# Swaps in a nanobody against a Spirosoma YCII-related domain-containing protein

The target was a YCII-related domain-containing protein from Spirosoma.

Target sequence: MKYVIHAYDHPASLDRRMAVRPAHLDYVRQLKANGQFILGGALLDPDGQMIGSMLMLELESDEQLRQYLLTDPYIVERVWDRIDVKPFRQADV

Starting nanobody, numbered sequentially along the chain: QVQLVESGGGLVQAGGSLRLSCTASGRIFSNADLAWFRQAPGKEREFLATVYKDSGNTYYMDSVKGRFTISRDKGKNTVYLQMDSLKPEDTAVYYCTAADFRDGVRYYWGQGTQVTVSS

In silico complex, binder last:
């Protein structure tokens, strides 16, 4: 199942995001190596500042999704404040 | 307002055991996945174990598998972490977390309880 994740940072957390970012990217590289990462990146405000993240993941179960939602370094270190997750079906185009 | 309150931390000799407890005000525990994390001095916070709301299944990180047991008591809105065969490297502040999926994903964190394992 594909999932789309929109995550939004706590107010005034950019310094914490930058400090945690190497660990987050290492974690995402592990997801990619396991075939679980489709795409992702930073969400930007109109001035180009990072304010959150978008990820699209391929996971085998809801429990794998919930495991991800407990272990991403941006969650563990409280960079992300709000997270929206939807199951996703890619259009056939 | 939802509050998570940890208890049961303290000083213990290597090889010993502790049981941590975490209770919530409100009904958060009945609707959330429950988890324990820890943070040792100078290290990043580490996920340890979870119990899933719907299935009741548990998951453990390899570093604690076989030594730690997570459980929940729905009647008391309480999650436990039984820690056996403790090692000095288990010394950390331990945090409980509730992950509520009813309206987006929301996380509730406790203030933490100190566990110190002496050699």

Nothing was measured experimentally; all structures and binding effects are computational predictions.

## Step 1: Lys53Glu/Asp54Arg

Predicted binding after Lys53Glu/Asp54Arg remained comparable, and the starting design stayed the reference. In CDR2, Lys53 had grazed target Arg66, whereas Glu53 made no lasting contact. Asp54 had formed a salt bridge with Arg66, and Arg54 put a positive charge beside it instead. The small consequence suggested that this bridge was dispensable.

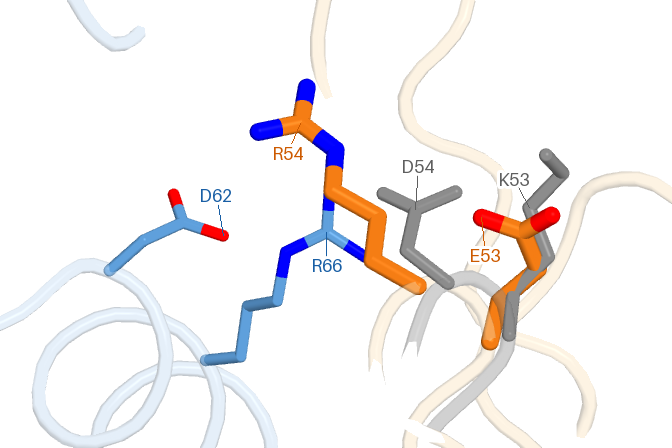
Asp54Arg and Lys53Glu near target Asp62 and Arg66, with old side chains gray, new ones orange and target residues blue. Here and below, any dashes link polar atoms that lie close in one sampled model; a bond that most other predictions lack is treated as absent in the text.

## Step 2: Asp33Ala/Phe101Gln

For Asp33Ala/Phe101Gln, the predicted outcome was a large loss of affinity. Asp33 in CDR1 had packed against target Arg66 and formed a salt bridge with it, while Phe101 in CDR3 had rested on Arg66 and Leu69. The variant could not be placed reliably. Removing both the acid and the aromatic ring probably left this part of the target helix without a partner.

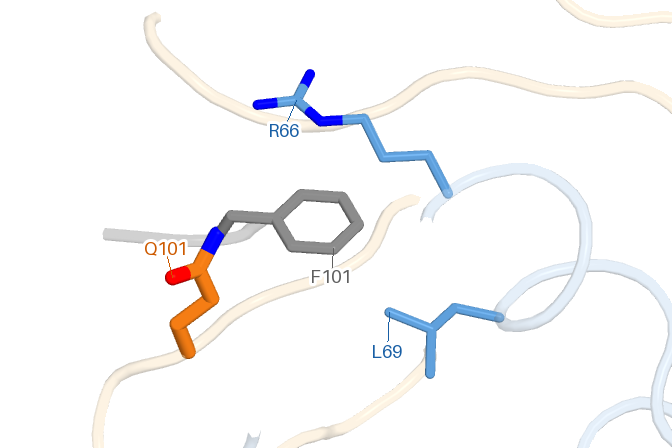
Phe101Gln by target Arg66 and Leu69, with the variant laid onto the earlier design's pose.

## Step 3: Asp33Phe/Phe101Tyr

With Asp33Phe/Phe101Tyr, the complex was expected to form far less readily. No dependable pose emerged. Phenylalanine could not reproduce the salt bridge from Asp33 to target Arg66, and tyrosine added a polar hydroxyl to a ring that had lain against target Leu69. Either could have contributed.

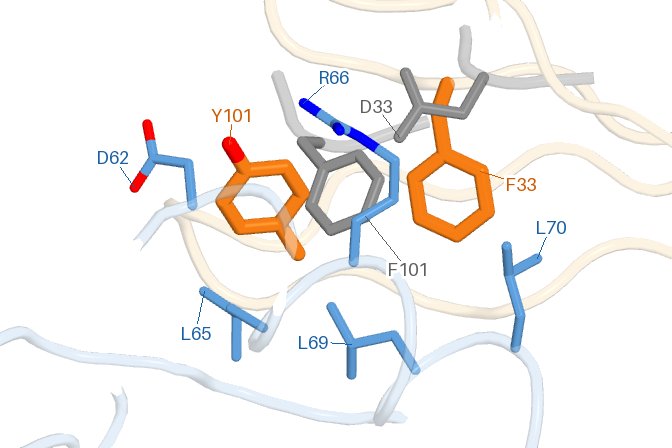
Phe101Tyr and Asp33Phe with target Asp62, Leu65, Arg66, Leu69 and Leu70.

## Step 4: Tyr52Arg/Ala99Pro

The complex bearing Tyr52Arg/Ala99Pro was predicted to be looser than with the reference. Tyr52 in CDR2 had packed on target Glu63 and Arg66, and Ala99 in CDR3 had only brushed target Leu70. The new pose was uncertain. Proline may have distorted CDR3, but its effect could not be separated from that of replacing the ring with a charge.

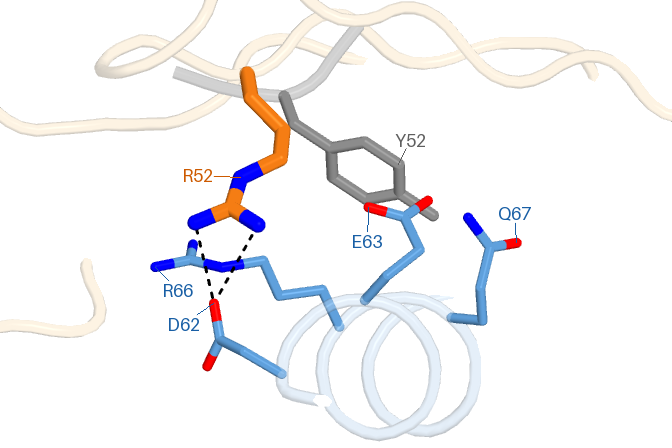
Tyr52Arg with target Asp62, Glu63, Arg66 and Gln67.

## Step 5: Tyr52Phe/Gly104Ile

Tyr52Phe/Gly104Ile was computed to enhance affinity, and the variant became the reference. Phe52 kept the packing on target Glu63 and Arg66 without the hydroxyl. In CDR3, Gly104 had hardly reached target Ile83, whereas Ile104 lay against Arg82 and Asp84 on the same strand. Covering the nonpolar stems of these charged residues plausibly helped, although neither swap was tried alone. Elsewhere, binder Asp33 lost its packing on target Arg66 but kept the salt bridge.

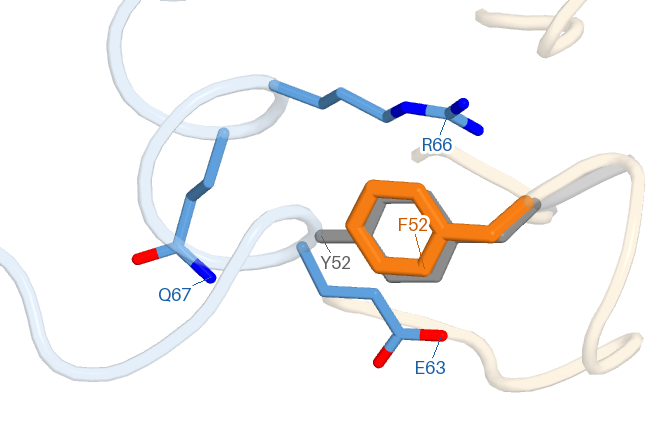
Tyr52Phe with target Glu63, Arg66 and Gln67.

## Step 6: Phe101Glu/Tyr107Phe

Relative to the reference, Phe101Glu/Tyr107Phe greatly weakened the predicted association. Tyr107 in CDR3 had hydrogen-bonded to the backbone of target Leu69 and packed on Ile75 and Ile83. The variant had no trustworthy pose, but phenylalanine lacks the hydroxyl for that bond. Glutamate at 101 also brought a charge where a ring had covered target Arg66 and Leu69.

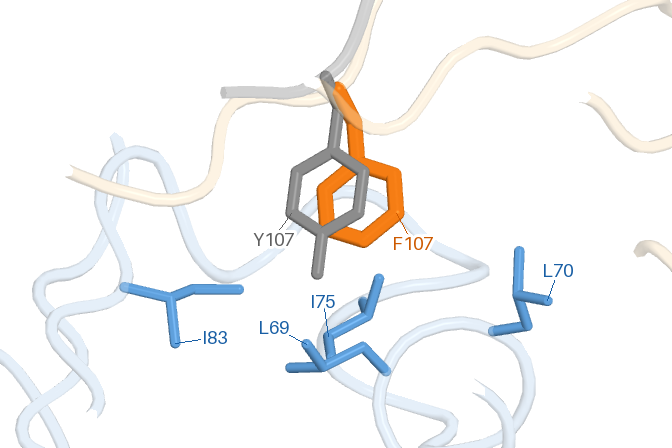
Tyr107Phe with target Leu69, Leu70, Ile75 and Ile83.

## Step 7: Phe101Trp/Arg102Gly

Modelled binding improved after Phe101Trp/Arg102Gly, and both swaps entered the reference. Trp101 retained the packing on target Arg66 and Leu69 and also reached Val85, spanning helix and strand. Position 102 made no lasting contact before or after. The larger ring was the most visible explanation, though glycine may have helped the loop adjust. In the framework, Trp109 took over from Phe37 on target Val76, and Arg45 lost its hydrogen bond to the backbone of target Glu77.

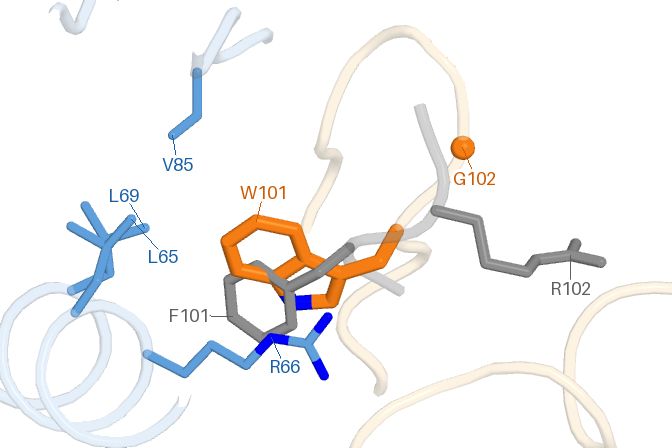
Phe101Trp and Arg102Gly with target Leu65, Arg66, Leu69 and Val85.

## Step 8: Ser55Lys/Ile104Asn

The prediction for Ser55Lys/Ile104Asn was a loss of affinity. Ser55 in CDR2 had hydrogen-bonded to target Glu63, but Lys55 found no stable partner despite its opposite charge. Asn104 hydrogen-bonded to target Arg82 and Asp84 and packed on Arg82 and Ile83, while neighbouring binder Val105 lost its packing on Ile83. The new bonds, which would compete with water, apparently did not repay what was lost.

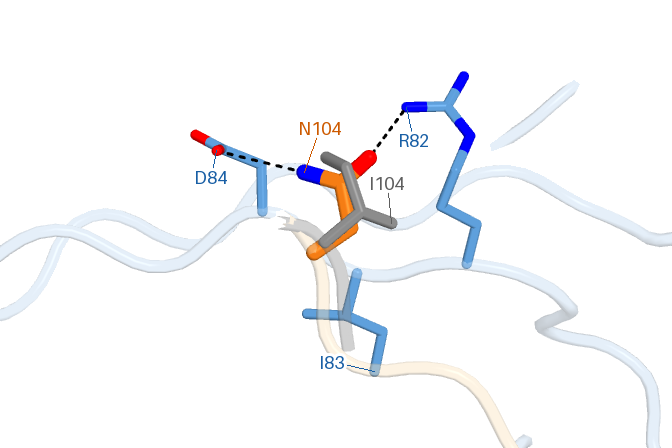
Ile104Asn with target Arg82, Ile83 and Asp84.

## Step 9: Trp101Tyr/Tyr107Leu

Given Trp101Tyr/Tyr107Leu, the complex was predicted to form much less readily. Tyr101 kept only target Arg66, giving up Leu69 and Val85. Leu107 still touched target Ile75 but no longer Ile83. Both smaller side chains thus withdrew from the hydrophobic surface between helix and strand, a likely cause of the decline.

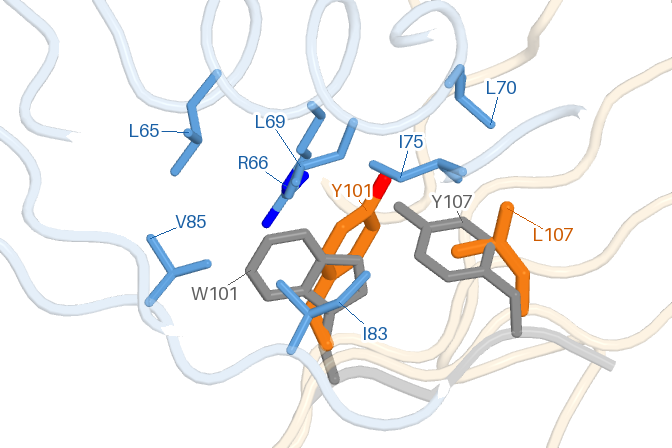
Trp101Tyr and Tyr107Leu with target Leu65, Arg66, Leu69, Leu70, Ile75, Ile83 and Val85.

## Step 10: Asp33Trp/Lys53Phe

The modelled complex with Asp33Trp/Lys53Phe was far looser than with the reference, and its pose was unreliable. Phe53 removed a positive charge that had sat near target Arg66, which might have helped. However, Trp33 replaced that arginine's salt-bridge partner with a bulky neutral ring, plausibly the greater cost.

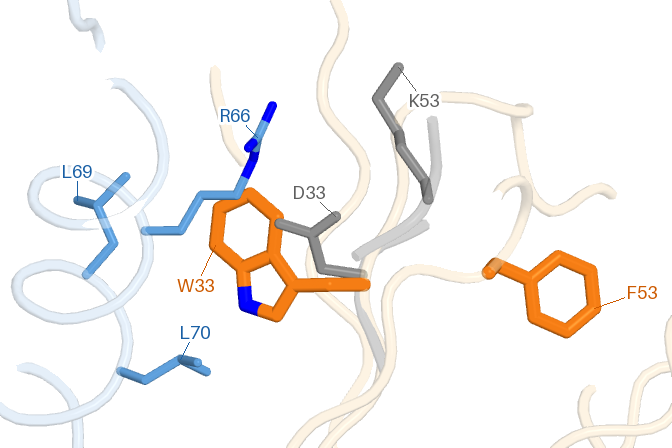
Asp33Trp and Lys53Phe with target Arg66, Leu69 and Leu70.

## Step 11: Ser55Asn/Asp103Arg

Ser55Asn/Asp103Arg was predicted to be affinity-neutral and was not carried forward. Asn55 preserved the serine's hydrogen bond to target Glu63. Position 103 in CDR3 only skimmed target Asp84 and Lys86 with either charge, which probably explained the tolerance. Contacts gained elsewhere, including binder Trp101 on target Leu65, brought no clear benefit.

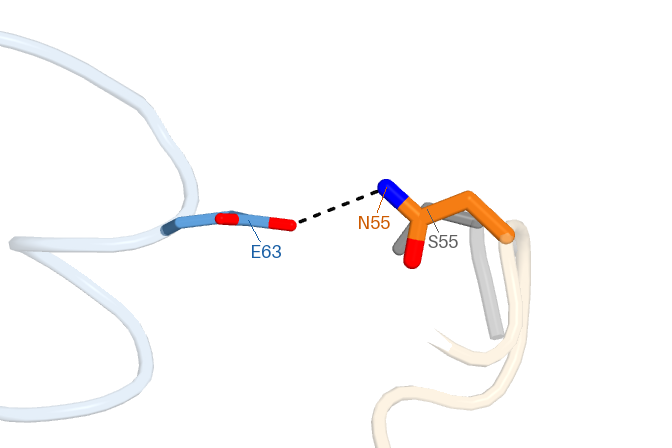
Ser55Asn with target Glu63.

## Step 12: Asp33Trp/Ser55Lys

Compared with the reference, Asp33Trp/Ser55Lys sharply weakened the computed association. The swaps removed the aspartate paired with target Arg66 and the serine bonded to target Glu63, and no convincing pose was found. Each had already appeared in an unfavorable pair, so both remained suspect.

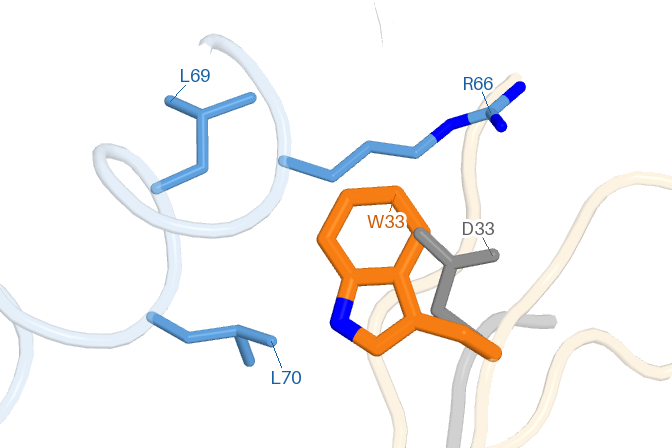
Asp33Trp with target Arg66, Leu69 and Leu70.

## Step 13: Phe52Leu/Trp101Phe

Predicted binding deteriorated greatly after Phe52Leu/Trp101Phe. Leu52 kept target Glu63 and Arg66 but lost Gln67, which Phe52 had also covered in the reference. Phe101 no longer reached target Val85, and binder Ser55 lost its hydrogen bond to Glu63. Staying hydrophobic was not enough, suggesting that size and shape mattered at one or both positions.

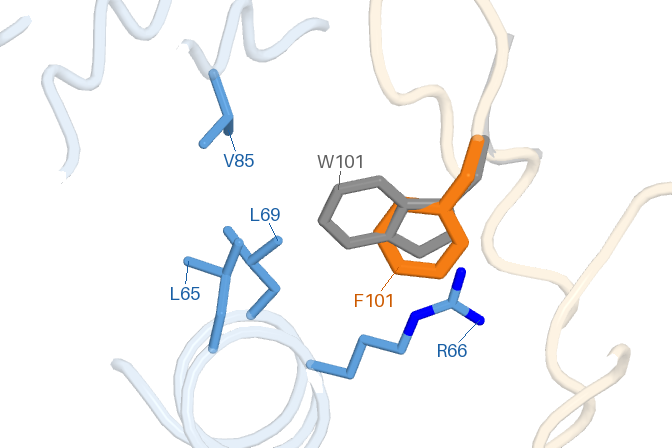
Trp101Phe with target Leu65, Arg66, Leu69 and Val85.

## Step 14: Ala35Tyr/Trp101Glu

For Ala35Tyr/Trp101Glu, the calculation indicated a large loss of affinity, without a reliable pose. Ala35 in CDR1 had lightly touched target Leu70, and tyrosine may have crowded that spot. Glutamate at 101 could in principle pair with target Arg66, but was a poor substitute for tryptophan against Leu69 and Val85.

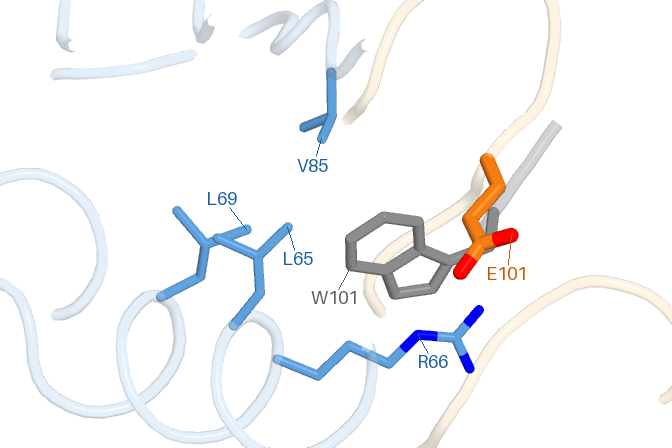
Trp101Glu by target Leu65, Arg66, Leu69 and Val85, with the variant laid onto the earlier design's pose.

## Step 15: Asp33Glu/Arg106Lys

With Asp33Glu/Arg106Lys, the complex was expected to form less readily. Glu33 kept both the packing and the salt bridge with target Arg66. In CDR3, Arg106 had formed a salt bridge with target Asp81 and packed on Arg82, whereas Lys106 hardly touched either. Binder Trp101 also slipped off target Val85. Conserving both charges did not suffice, perhaps because lysine lacks arginine's broad, flat end or because the longer acid shifted the fit.

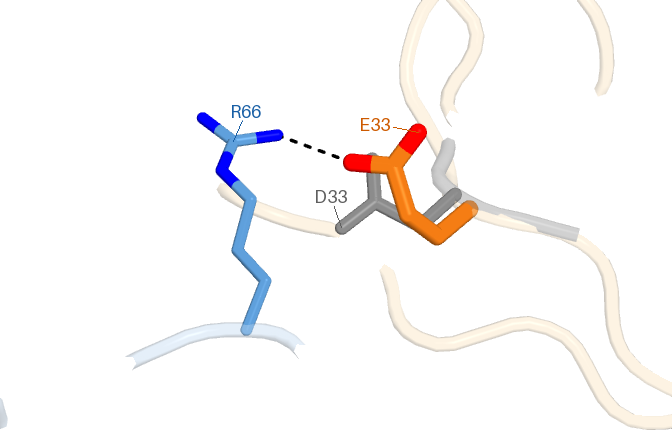
Asp33Glu with target Arg66.

## Step 16: Asp33Gln/Tyr107Ile

The complex carrying Asp33Gln/Tyr107Ile was predicted to be much looser than with the reference. Gln33 packed on target Arg66 and Leu70 but could not form the salt bridge. Ile107, like leucine earlier, touched target Ile75 and missed Ile83, and binder Trp101 lost target Val85. The missing charge and the reduced packing on the strand probably both counted.

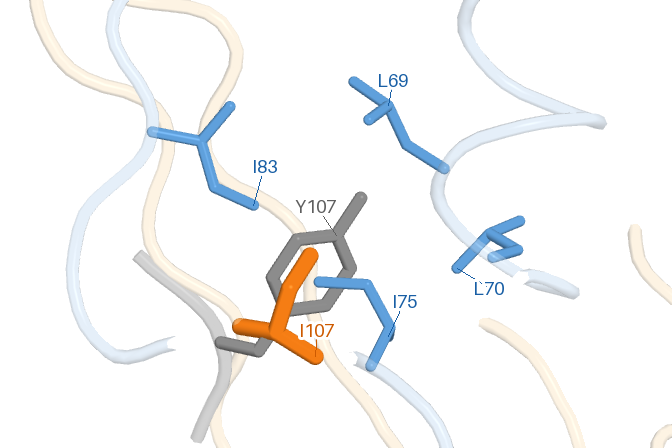
Tyr107Ile with target Leu69, Leu70, Ile75 and Ile83.

## Step 17: Ile104Lys/Arg106Lys

Ile104Lys/Arg106Lys was computed to reduce affinity strongly. Ile104 had rested on target Arg82 and Asp84, and Arg106 had engaged Asp81 and Arg82. The variant could not be positioned with confidence. Two flexible lysines beside Arg82 may have added repulsion while giving up packing.

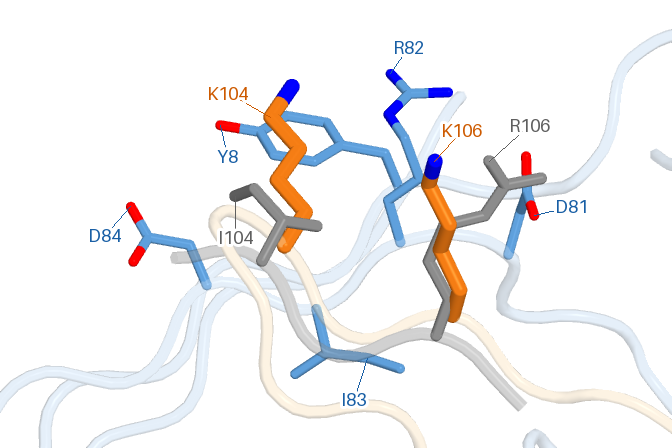
Ile104Lys and Arg106Lys by target Tyr8, Asp81, Arg82, Ile83 and Asp84, with the variant laid onto the earlier design's pose.

## Step 18: Lys53Thr/Asp54Thr

Relative to the reference, Lys53Thr/Asp54Thr strengthened the predicted association, and the variant became the new reference. Lys53 had held a positive charge near target Arg66, and Asp54 had by then no persistent contact. Thr53 only grazed Arg66, and Thr54 grazed Asp62 and Arg66. Binder Ala35 and Phe37 gained packing on target Leu70 and Val76, respectively. Relief of repulsion may have helped, but step 1 had also removed Lys53 without a gain, so the contacts explained the result only partly.

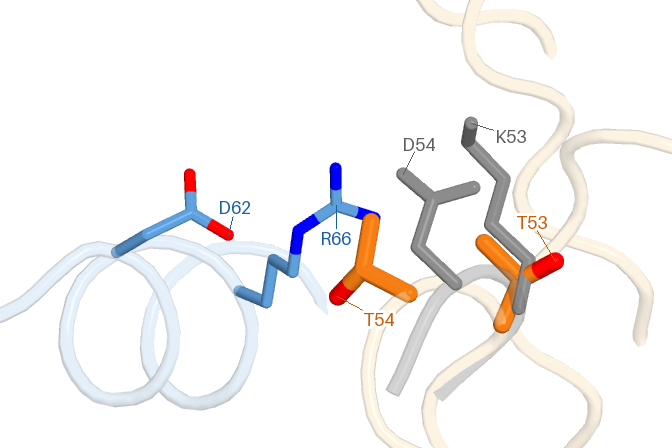
Lys53Thr and Asp54Thr with target Asp62 and Arg66.

## Step 19: Thr50Ser/Phe52Arg

Computed binding after Thr50Ser/Phe52Arg remained comparable, and the reference was retained. In CDR2, Ser50 traded the threonine's packing on target Leu70 for a hydrogen bond to Gln67. Arg52 formed salt bridges with target Asp62 and Glu63 but packed against the like-charged Arg66, and binder Ser55 lost its bond to Glu63. Gains and losses appeared to cancel. Arginine was tolerated here, hinting that proline or the different background had caused the loss in step 4.

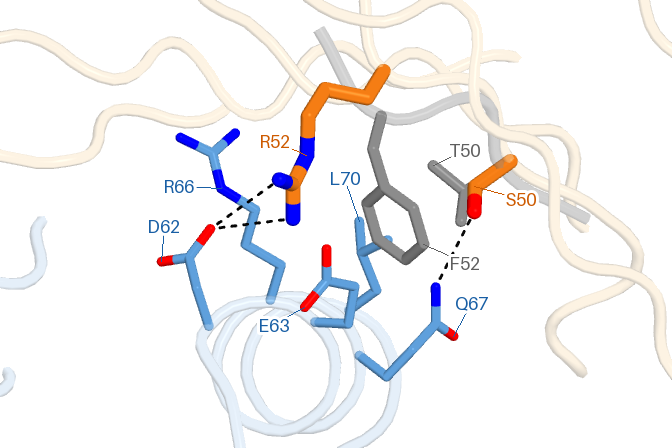
Phe52Arg and Thr50Ser with target Asp62, Glu63, Arg66, Gln67 and Leu70.

## The best design

The best design came from step 18 and carried Tyr52Phe/Lys53Thr/Asp54Thr/Phe101Trp/Arg102Gly/Gly104Ile. It was predicted to bind far better than the starting nanobody, and its interface was modelled with confidence.

Final sequence: QVQLVESGGGLVQAGGSLRLSCTASGRIFSNADLAWFRQAPGKEREFLATVFTTSGNTYYMDSVKGRFTISRDKGKNTVYLQMDSLKPEDTAVYYCTAADWGDIVRYYWGQGTQVTVSS

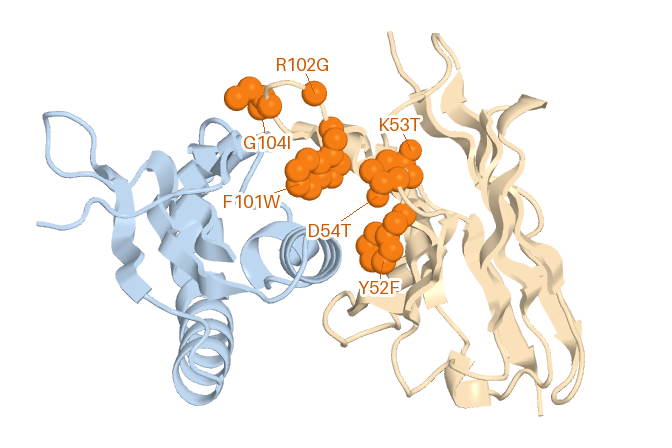
The whole final complex, with the target pale blue, the binder pale orange and side chains that differ from the start as orange spheres.

## What the predictions favor for this target

Because swaps came in pairs, preferences at single positions remained inferences.

On the target helix, the predictions favored a short acid at binder position 33 to pair with Arg66; every variant that replaced this aspartate fared worse. They also favored large aromatics in CDR3. Trp101 covered target Leu65, Arg66, Leu69 and Val85, while Tyr107 packed on target Ile75 and Ile83 and could hydrogen-bond to the Leu69 backbone.

Along the target strand, the preferred arrangement was a branched hydrophobic residue at binder position 104 against Arg82 and Asp84, with Val105 pairing backbone to backbone with target Ile83. Arginine at 106, packed on target Arg82, appeared preferable to lysine.

In CDR2, phenylalanine suited position 52, with arginine a comparable option alongside Ser50. Small neutral residues suited 53 and 54, and serine or asparagine at 55 joined Asn57 in hydrogen-bonding to target Glu63. Binder Ala35, Phe47 and Thr50 covered target Leu70. Framework Phe37, Arg45 and Trp109 met the target at Val76 to Arg78, although no framework swaps were tried.

The predictions argued against removing the charge at binder position 33, shrinking the rings at 101 and 107, or putting a polar residue in place of Trp101 or Ile104. Bulk at 35, proline at 99 and lysine at 55 or 106 appeared only in variants with weaker predicted binding.